A nanobody against a PPM-type phosphatase domain

A tryptophan in a loop, just past the end of a helix, is the landmark of this site on a PPM-type phosphatase domain-containing protein from Burkholderiales. The structures and the verdicts on each design all come from computation, not from measurement.

The target sequence is: MRAAGTSVTGPAHLSDGQDGQDALALRGWRGGWIAAVADGLGSRVNSRAGARLAVQVAQQVARQLPLQADAWRDIPAREVATRIYRRWMASVPWADKASAATTLLLLVCDAQGYARVWQIGDGLVLCRLRGKVQPITPERTGFGNQTLALGVQRAWSDWHTDSFMLQDPDDLVMLMTDGVADDLAAPVLGGFTAVVHRELQQRSRRQARRWLTHELKYWATPRHADDKTVAVVFKDK

The starting nanobody, numbered sequentially rather than by an antibody scheme, is: QVQLQESGGGLVQAGGSLRLSCAASGNTRGILFMGWYRQAPGKEREFVAAIFSRDVTEYADSVKGRFTISRDNAKNTVYLQMNSLKPEDTAVYYCASQSPGYWGQGTQVTVSS

Computed backbone of the complex, before any changes:
Amino acid sequence: MRAAGTSVTGPAHLSDGQDGQDALALRGWRGGWIAAVADGLGSRVNSRAGARLAVQVAQQVARQLPLQADAWRDIPAREVATRIYRRWMASVPWADKASAATTLLLLVCDAQGYARVWQIGDGLVLCRLRGKVQPITPERTGFGNQTLALGVQRAWSDWHTDSFMLQDPDDLVMLMTDGVADDLAAPVLGGFTAVVHRELQQRSRRQARRWLTHELKYWATPRHADDKTVAVVFKDK
Amino acid sequence: QVQLQESGGGLVQAGGSLRLSCAASGNTRGILFMGWYRQAPGKEREFVAAIFSRDVTEYADSVKGRFTISRDNAKNTVYLQMNSLKPEDTAVYYCASQSPGYWGQGTQVTVSS
């Protein structure tokens, strides 16, 4: 299993001389990978810190999953989400937890390609399984403008979870913040996935990160000022 | 900023062919793909075809085998070769990049029976 990921500060935050409000954690785990991506809510004063804490907490919880494959694969998704929520709430130093509100996308993938996803809030989890590219992230329902996030929502029903197997050589999972996902209409997801996978496969770990960073830095929608974060987990050769 | 200019529309008989062009100017390095959308009267805009770097292509099911998207990197131009045209292909065709909400005037394609 290989992985690549990067987070690039958007033009709006660069003009202010501030770090971006996206966060990324990407860590090897028992021959597989843990990938976590968070997008701090732009209206919240402490959302950058909230996003950084979210990916750190998510990877800490994931690293503490049971050692045996059957045990880690069978742990209830709600239990993992509850551990992440509780630890994030305890780690946020401000009494107003909503001031640090953030989305979270977490992928845990073992060495055999068994993948589990936890999502709260916006962003896109996209997979390619046996030649079929499909979103894991559900479409938004209704006309509401309520943003789901850590620090705002408390119910288990606010999380989306899924599990699947990466079996074929071209299988992958991709986590994206809205700075990337909002520019990708459904019909182009297949071609985008294929190009990214091809470019990452032919590069070393360092070169793959550099290529991905360059592509996000020069992303051709100048009115889209948001930070851009992508993490990709894919099969080795 | 990227600017896209469409051309090549017109009136054609069913079974005929037409070639659309989309010339890009500006920062083409930041474009991962260019493509075509179409809008028939009273219908929503729909995807037709896209071409990515490394000549990866995507097609709507309704046009597969009949339409071919290609590009000329030297001219920063994307082409849509439309063969075996049907009356159902009648629409305004728009060129777009990553942000398909941006389109110009479009180019009218009319397929007569």

That tryptophan is W219, and with target residues V188, G191, F192 and V195 it forms a largely nonpolar surface. The binder covers this with CDR1 and CDR2, while framework F47 rests on target P187. The starting nanobody is our first lead.

We begin in the binder's CDR1 with L32->F and F33->L. L32 lies against target F192 and W219, and F33 against V188. The pair is predicted to enhance affinity and becomes the current lead. F32 keeps both contacts and adds V195 and W211, while L33 still meets V188. The larger ring probably fills this hydrophobic patch better, though the two mutations are not separated here.

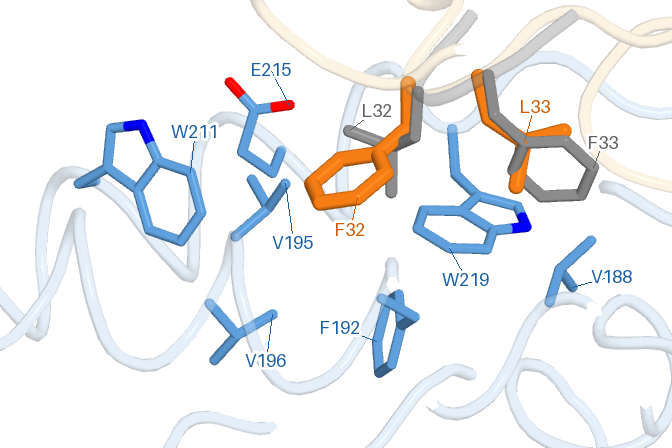
L32->F and F33->L beside target V188, F192, W211 and W219, with old side chains gray, new ones orange and target residues blue. Dashes in these pictures mark polar contacts in a single prediction; some don't hold up in repeat predictions, and the text doesn't count them.

In CDR3, Q98->L and S99->P replace a glutamine touching target W219 and a serine touching D183 and P222. This design is modelled as a worse binder than the current lead. L98 only grazes V188, and although P99 reaches D183, W219 and T221, binder F32 loses W219. A stiffer, less polar loop may seat the binder differently.

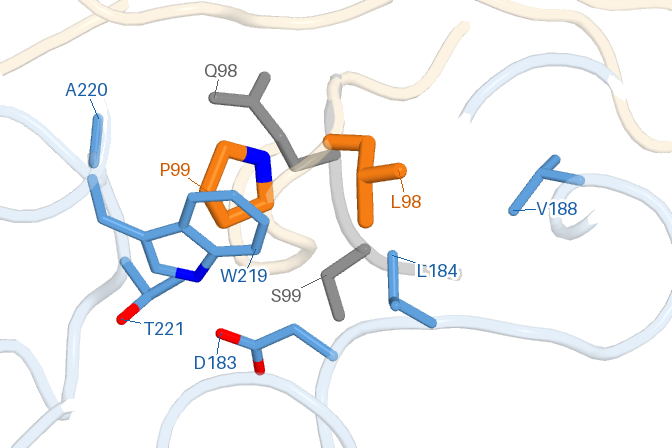
Q98->L and S99->P near target D183 and W219, with the old binder superposed on the new pose.

R54->S shortens a CDR2 arginine that pairs with target E199 in the starting model but has no steady partner in the current lead. Predicted affinity is diminished, and the design is set aside. It has no reliable pose, so contacts cannot say why.

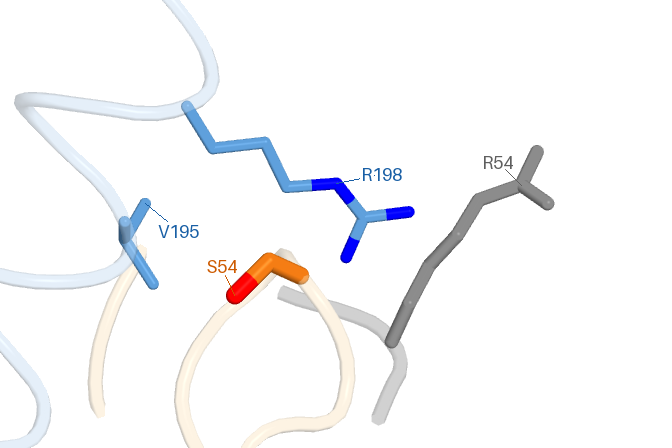
R54->S near target V195 and R198, superposed on the earlier pose.

Next, R54->S is combined with P100->G, at a CDR3 proline that just brushes target D183. Carrying both, the nanobody is probably a stronger binder, and it becomes the current lead. S54 hydrogen-bonds to target R198. G100 has no steady contact, but Q98 gains D183, and S99 gains L184 and a hydrogen bond to the D183 backbone. Since R54->S alone loses ground, glycine makes the difference, perhaps by letting CDR3 settle against the target.

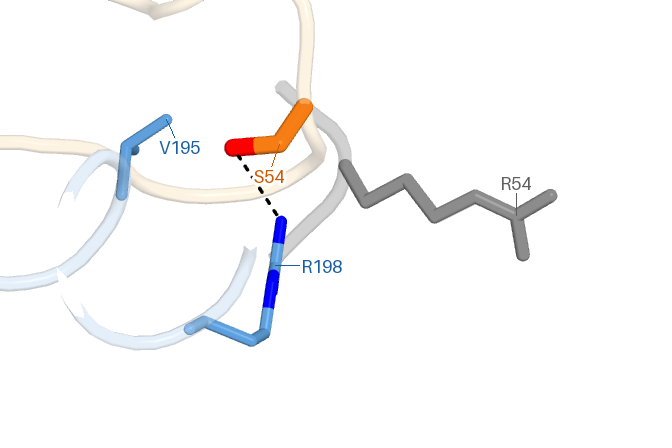
R54->S beside target V195 and R198.

L33->R and Y102->F alter a CDR1 leucine now at the fringe of target L184 and V188, and a CDR3 tyrosine lying along A220, T221 and P222. Interaction is predicted to be strongly disfavoured, so neither is kept. No convincing pose emerges. A charge beside nonpolar residues could be costly, as could losing the tyrosine hydroxyl.

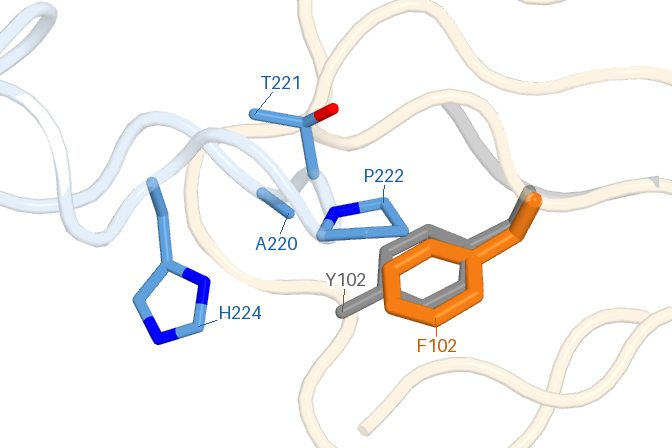
Y102->F near target A220, T221 and P222, superposed on the earlier pose.

F32->M and S99->W change two well-connected binder residues. F32 touches target F192, V195, W211, E215 and W219, and S99 hydrogen-bonds to the backbone of D183 and A185. Computed affinity stands far below that of the current lead. The pose is uncertain, but methionine gives up the flat ring, and tryptophan probably cannot fit where serine does.

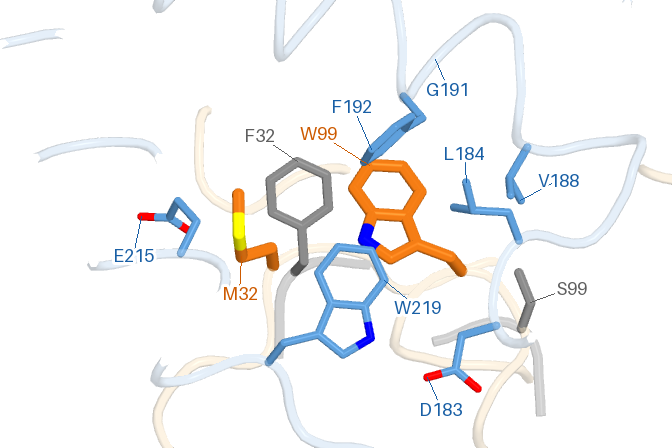
F32->M and S99->W with target D183, L184, F192 and W219.

Back in CDR1 come G30->L and I31->V. G30 makes a backbone-to-backbone hydrogen bond with target A220, which I31 scarcely touches. The pair is predicted to reduce affinity and is dropped. Neither new residue holds a contact, and binder F52 and S99 also lose some of theirs. Glycine may allow a backbone shape that leucine resists.

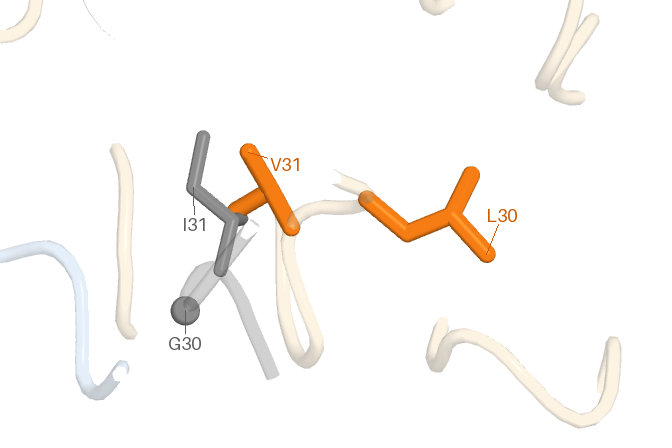
G30->L and I31->V, with the old binder superposed on the new pose and no target residue near enough to draw.

R29->K replaces a CDR1 arginine that hydrogen-bonds to target H214 and leans on Y218, while A50->K replaces a CDR2 alanine at the edge of V188. The model makes this a much worse binder than the current lead. Without a trustworthy pose I can only suggest that lysine mimics the guanidinium poorly at 29, or is too long and charged at 50.

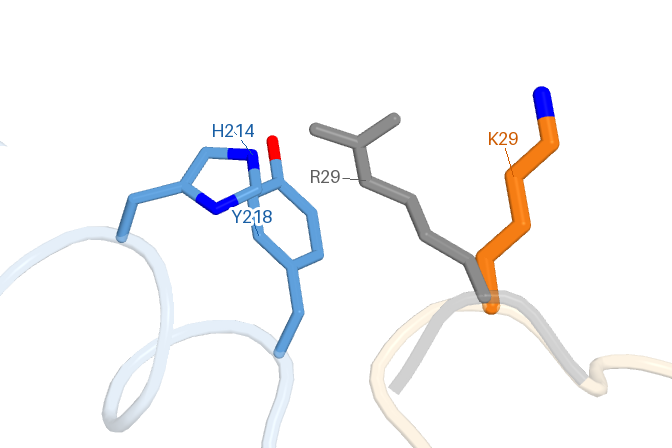
R29->K near target H214 and Y218, superposed on the earlier pose.

F32->Y adds a hydroxyl to the ring in the hydrophobic patch, and V56->I enlarges a CDR2 valine touching target G191 and V195. Predicted affinity falls, and the lead is unchanged. I56 adds A194 and R198, but Y32 retains only E215, and binder G30 loses its bond to A220. The hydroxyl may be hard to bury, displacing CDR1.

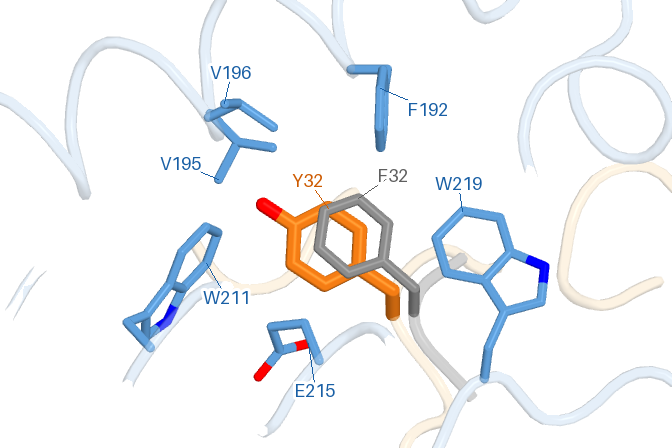
F32->Y among target F192, V195, W211, E215 and W219.

F32->Y is then paired with S97->P, at a CDR3 serine in marginal contact with target A220. Carrying these, the nanobody is expected to be far weaker than the current lead. No dependable pose is found. Proline may distort the base of CDR3, compounding any cost of the tyrosine.

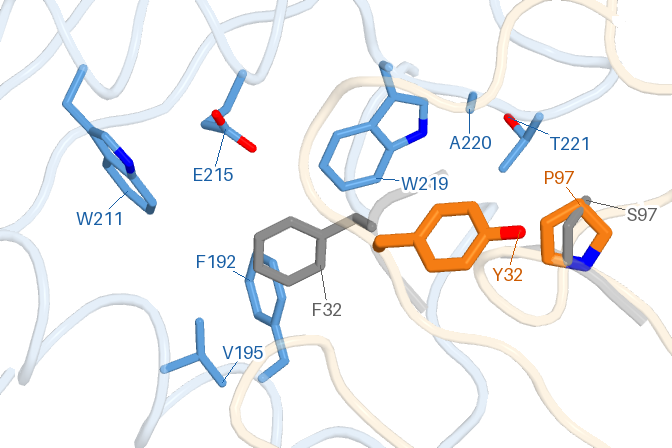
F32->Y and S97->P near target F192, W219 and A220.

S53->R lengthens a CDR2 serine with no steady target contact. Interaction is predicted to be strongly favoured, and this becomes the current lead. R53 forms a salt bridge with target E215, and L33 regains V188. The long, positive side chain seems to reach an acid beside the hydrophobic patch that serine cannot.

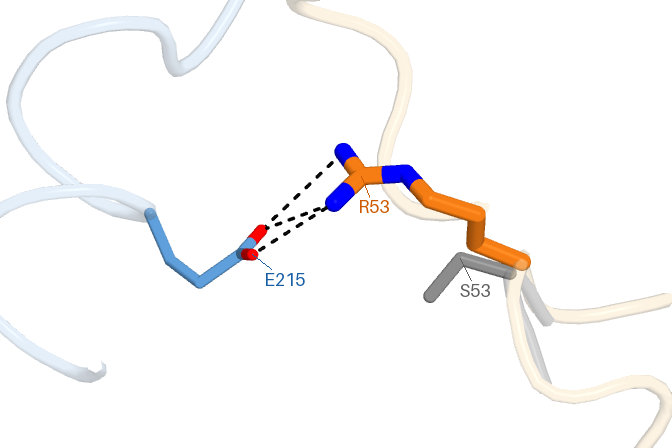
S53->R with target E215.

F52->Y modifies the CDR2 ring covering target V188, G191, F192 and V195, and G101->F adds bulk to CDR3 where it skims D183 and P222. Modelled affinity stands far below that of the current lead. With no credible pose, either a buried hydroxyl or a crowded CDR3 could be responsible.

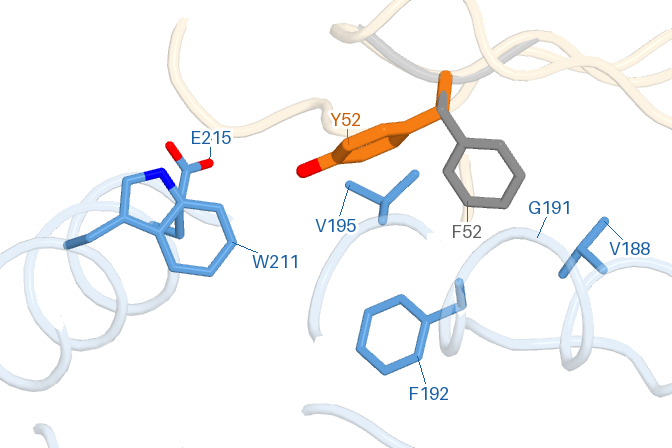
F52->Y near target V188, G191, F192 and V195, superposed on the earlier pose.

F32->L, on its own, restores the original leucine where the ring spans target F192, V195, W211, E215 and W219. It is predicted to reduce affinity, so phenylalanine stays. L32 reaches only F192 and W219, and binder Q98 loses D183 and W219. This isolates position 32, and suggests the ring both fills the patch and helps position CDR3.

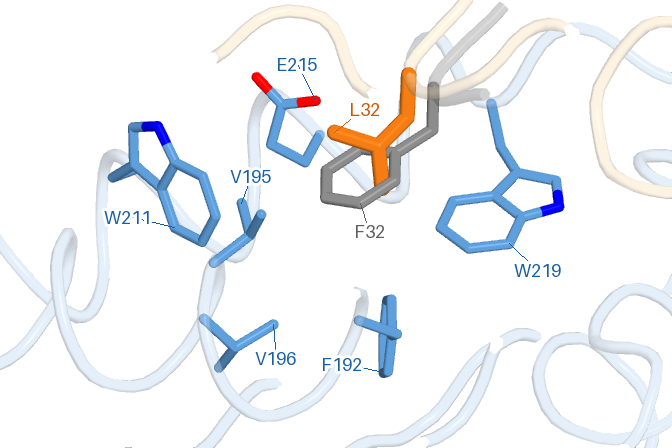
F32->L among target F192, V195, W211 and W219.

F52->H and S99->H put histidines in place of the ring over target V188 to V195 and the serine bonded to the D183 and A185 backbone. The result is computed to be a much worse binder than the current lead. H52 keeps the same neighbours, but H99 loses both hydrogen bonds and touches only A185. Those lost bonds, or a polar ring on a nonpolar surface, may explain it.

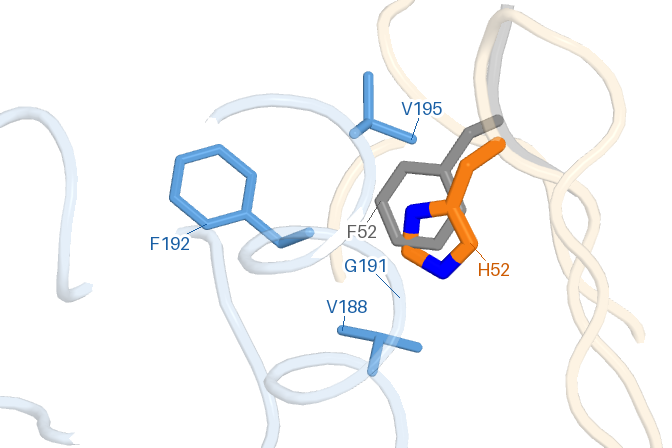
F52->H against target V188, G191, F192 and V195.

The best design overall carries L32->F, F33->L, S53->R, R54->S and P100->G. It is predicted to bind far better than the start, with a confidently modelled interface.

Its sequence is: QVQLQESGGGLVQAGGSLRLSCAASGNTRGIFLMGWYRQAPGKEREFVAAIFRSDVTEYADSVKGRFTISRDNAKNTVYLQMNSLKPEDTAVYYCASQSGGYWGQGTQVTVSS

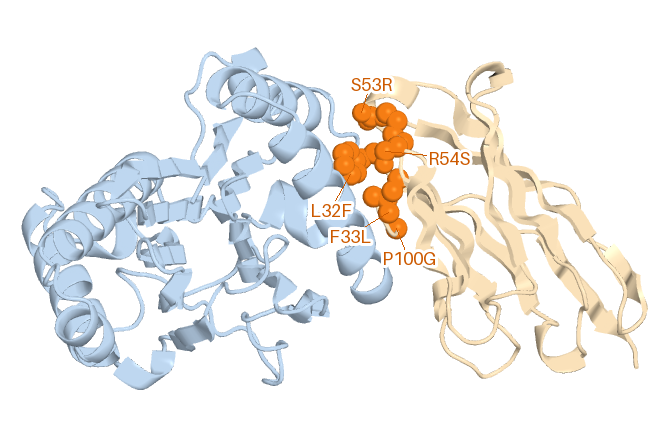
The final complex, with target pale blue, binder pale orange and mutated side chains as orange spheres.

The predictions favour phenylalanines at binder positions 32 and 52, covering the nonpolar surface from target V188 to W219, and an arginine at 53 to pair with E215. These have the clearest support at 32 and 53, where single mutations test them. Around that core, the favoured design keeps R29 on target H214, G30 against the A220 backbone and Y102 along A220 to P222, with serine at 54 for R198 and at 99 for the D183 and A185 backbone, helped by glycine at 100. They disfavour leucine at 32 and, on the weaker evidence of paired mutations, polar rings at 32 or 52, positive charges near V188, and prolines or bulky residues in CDR3.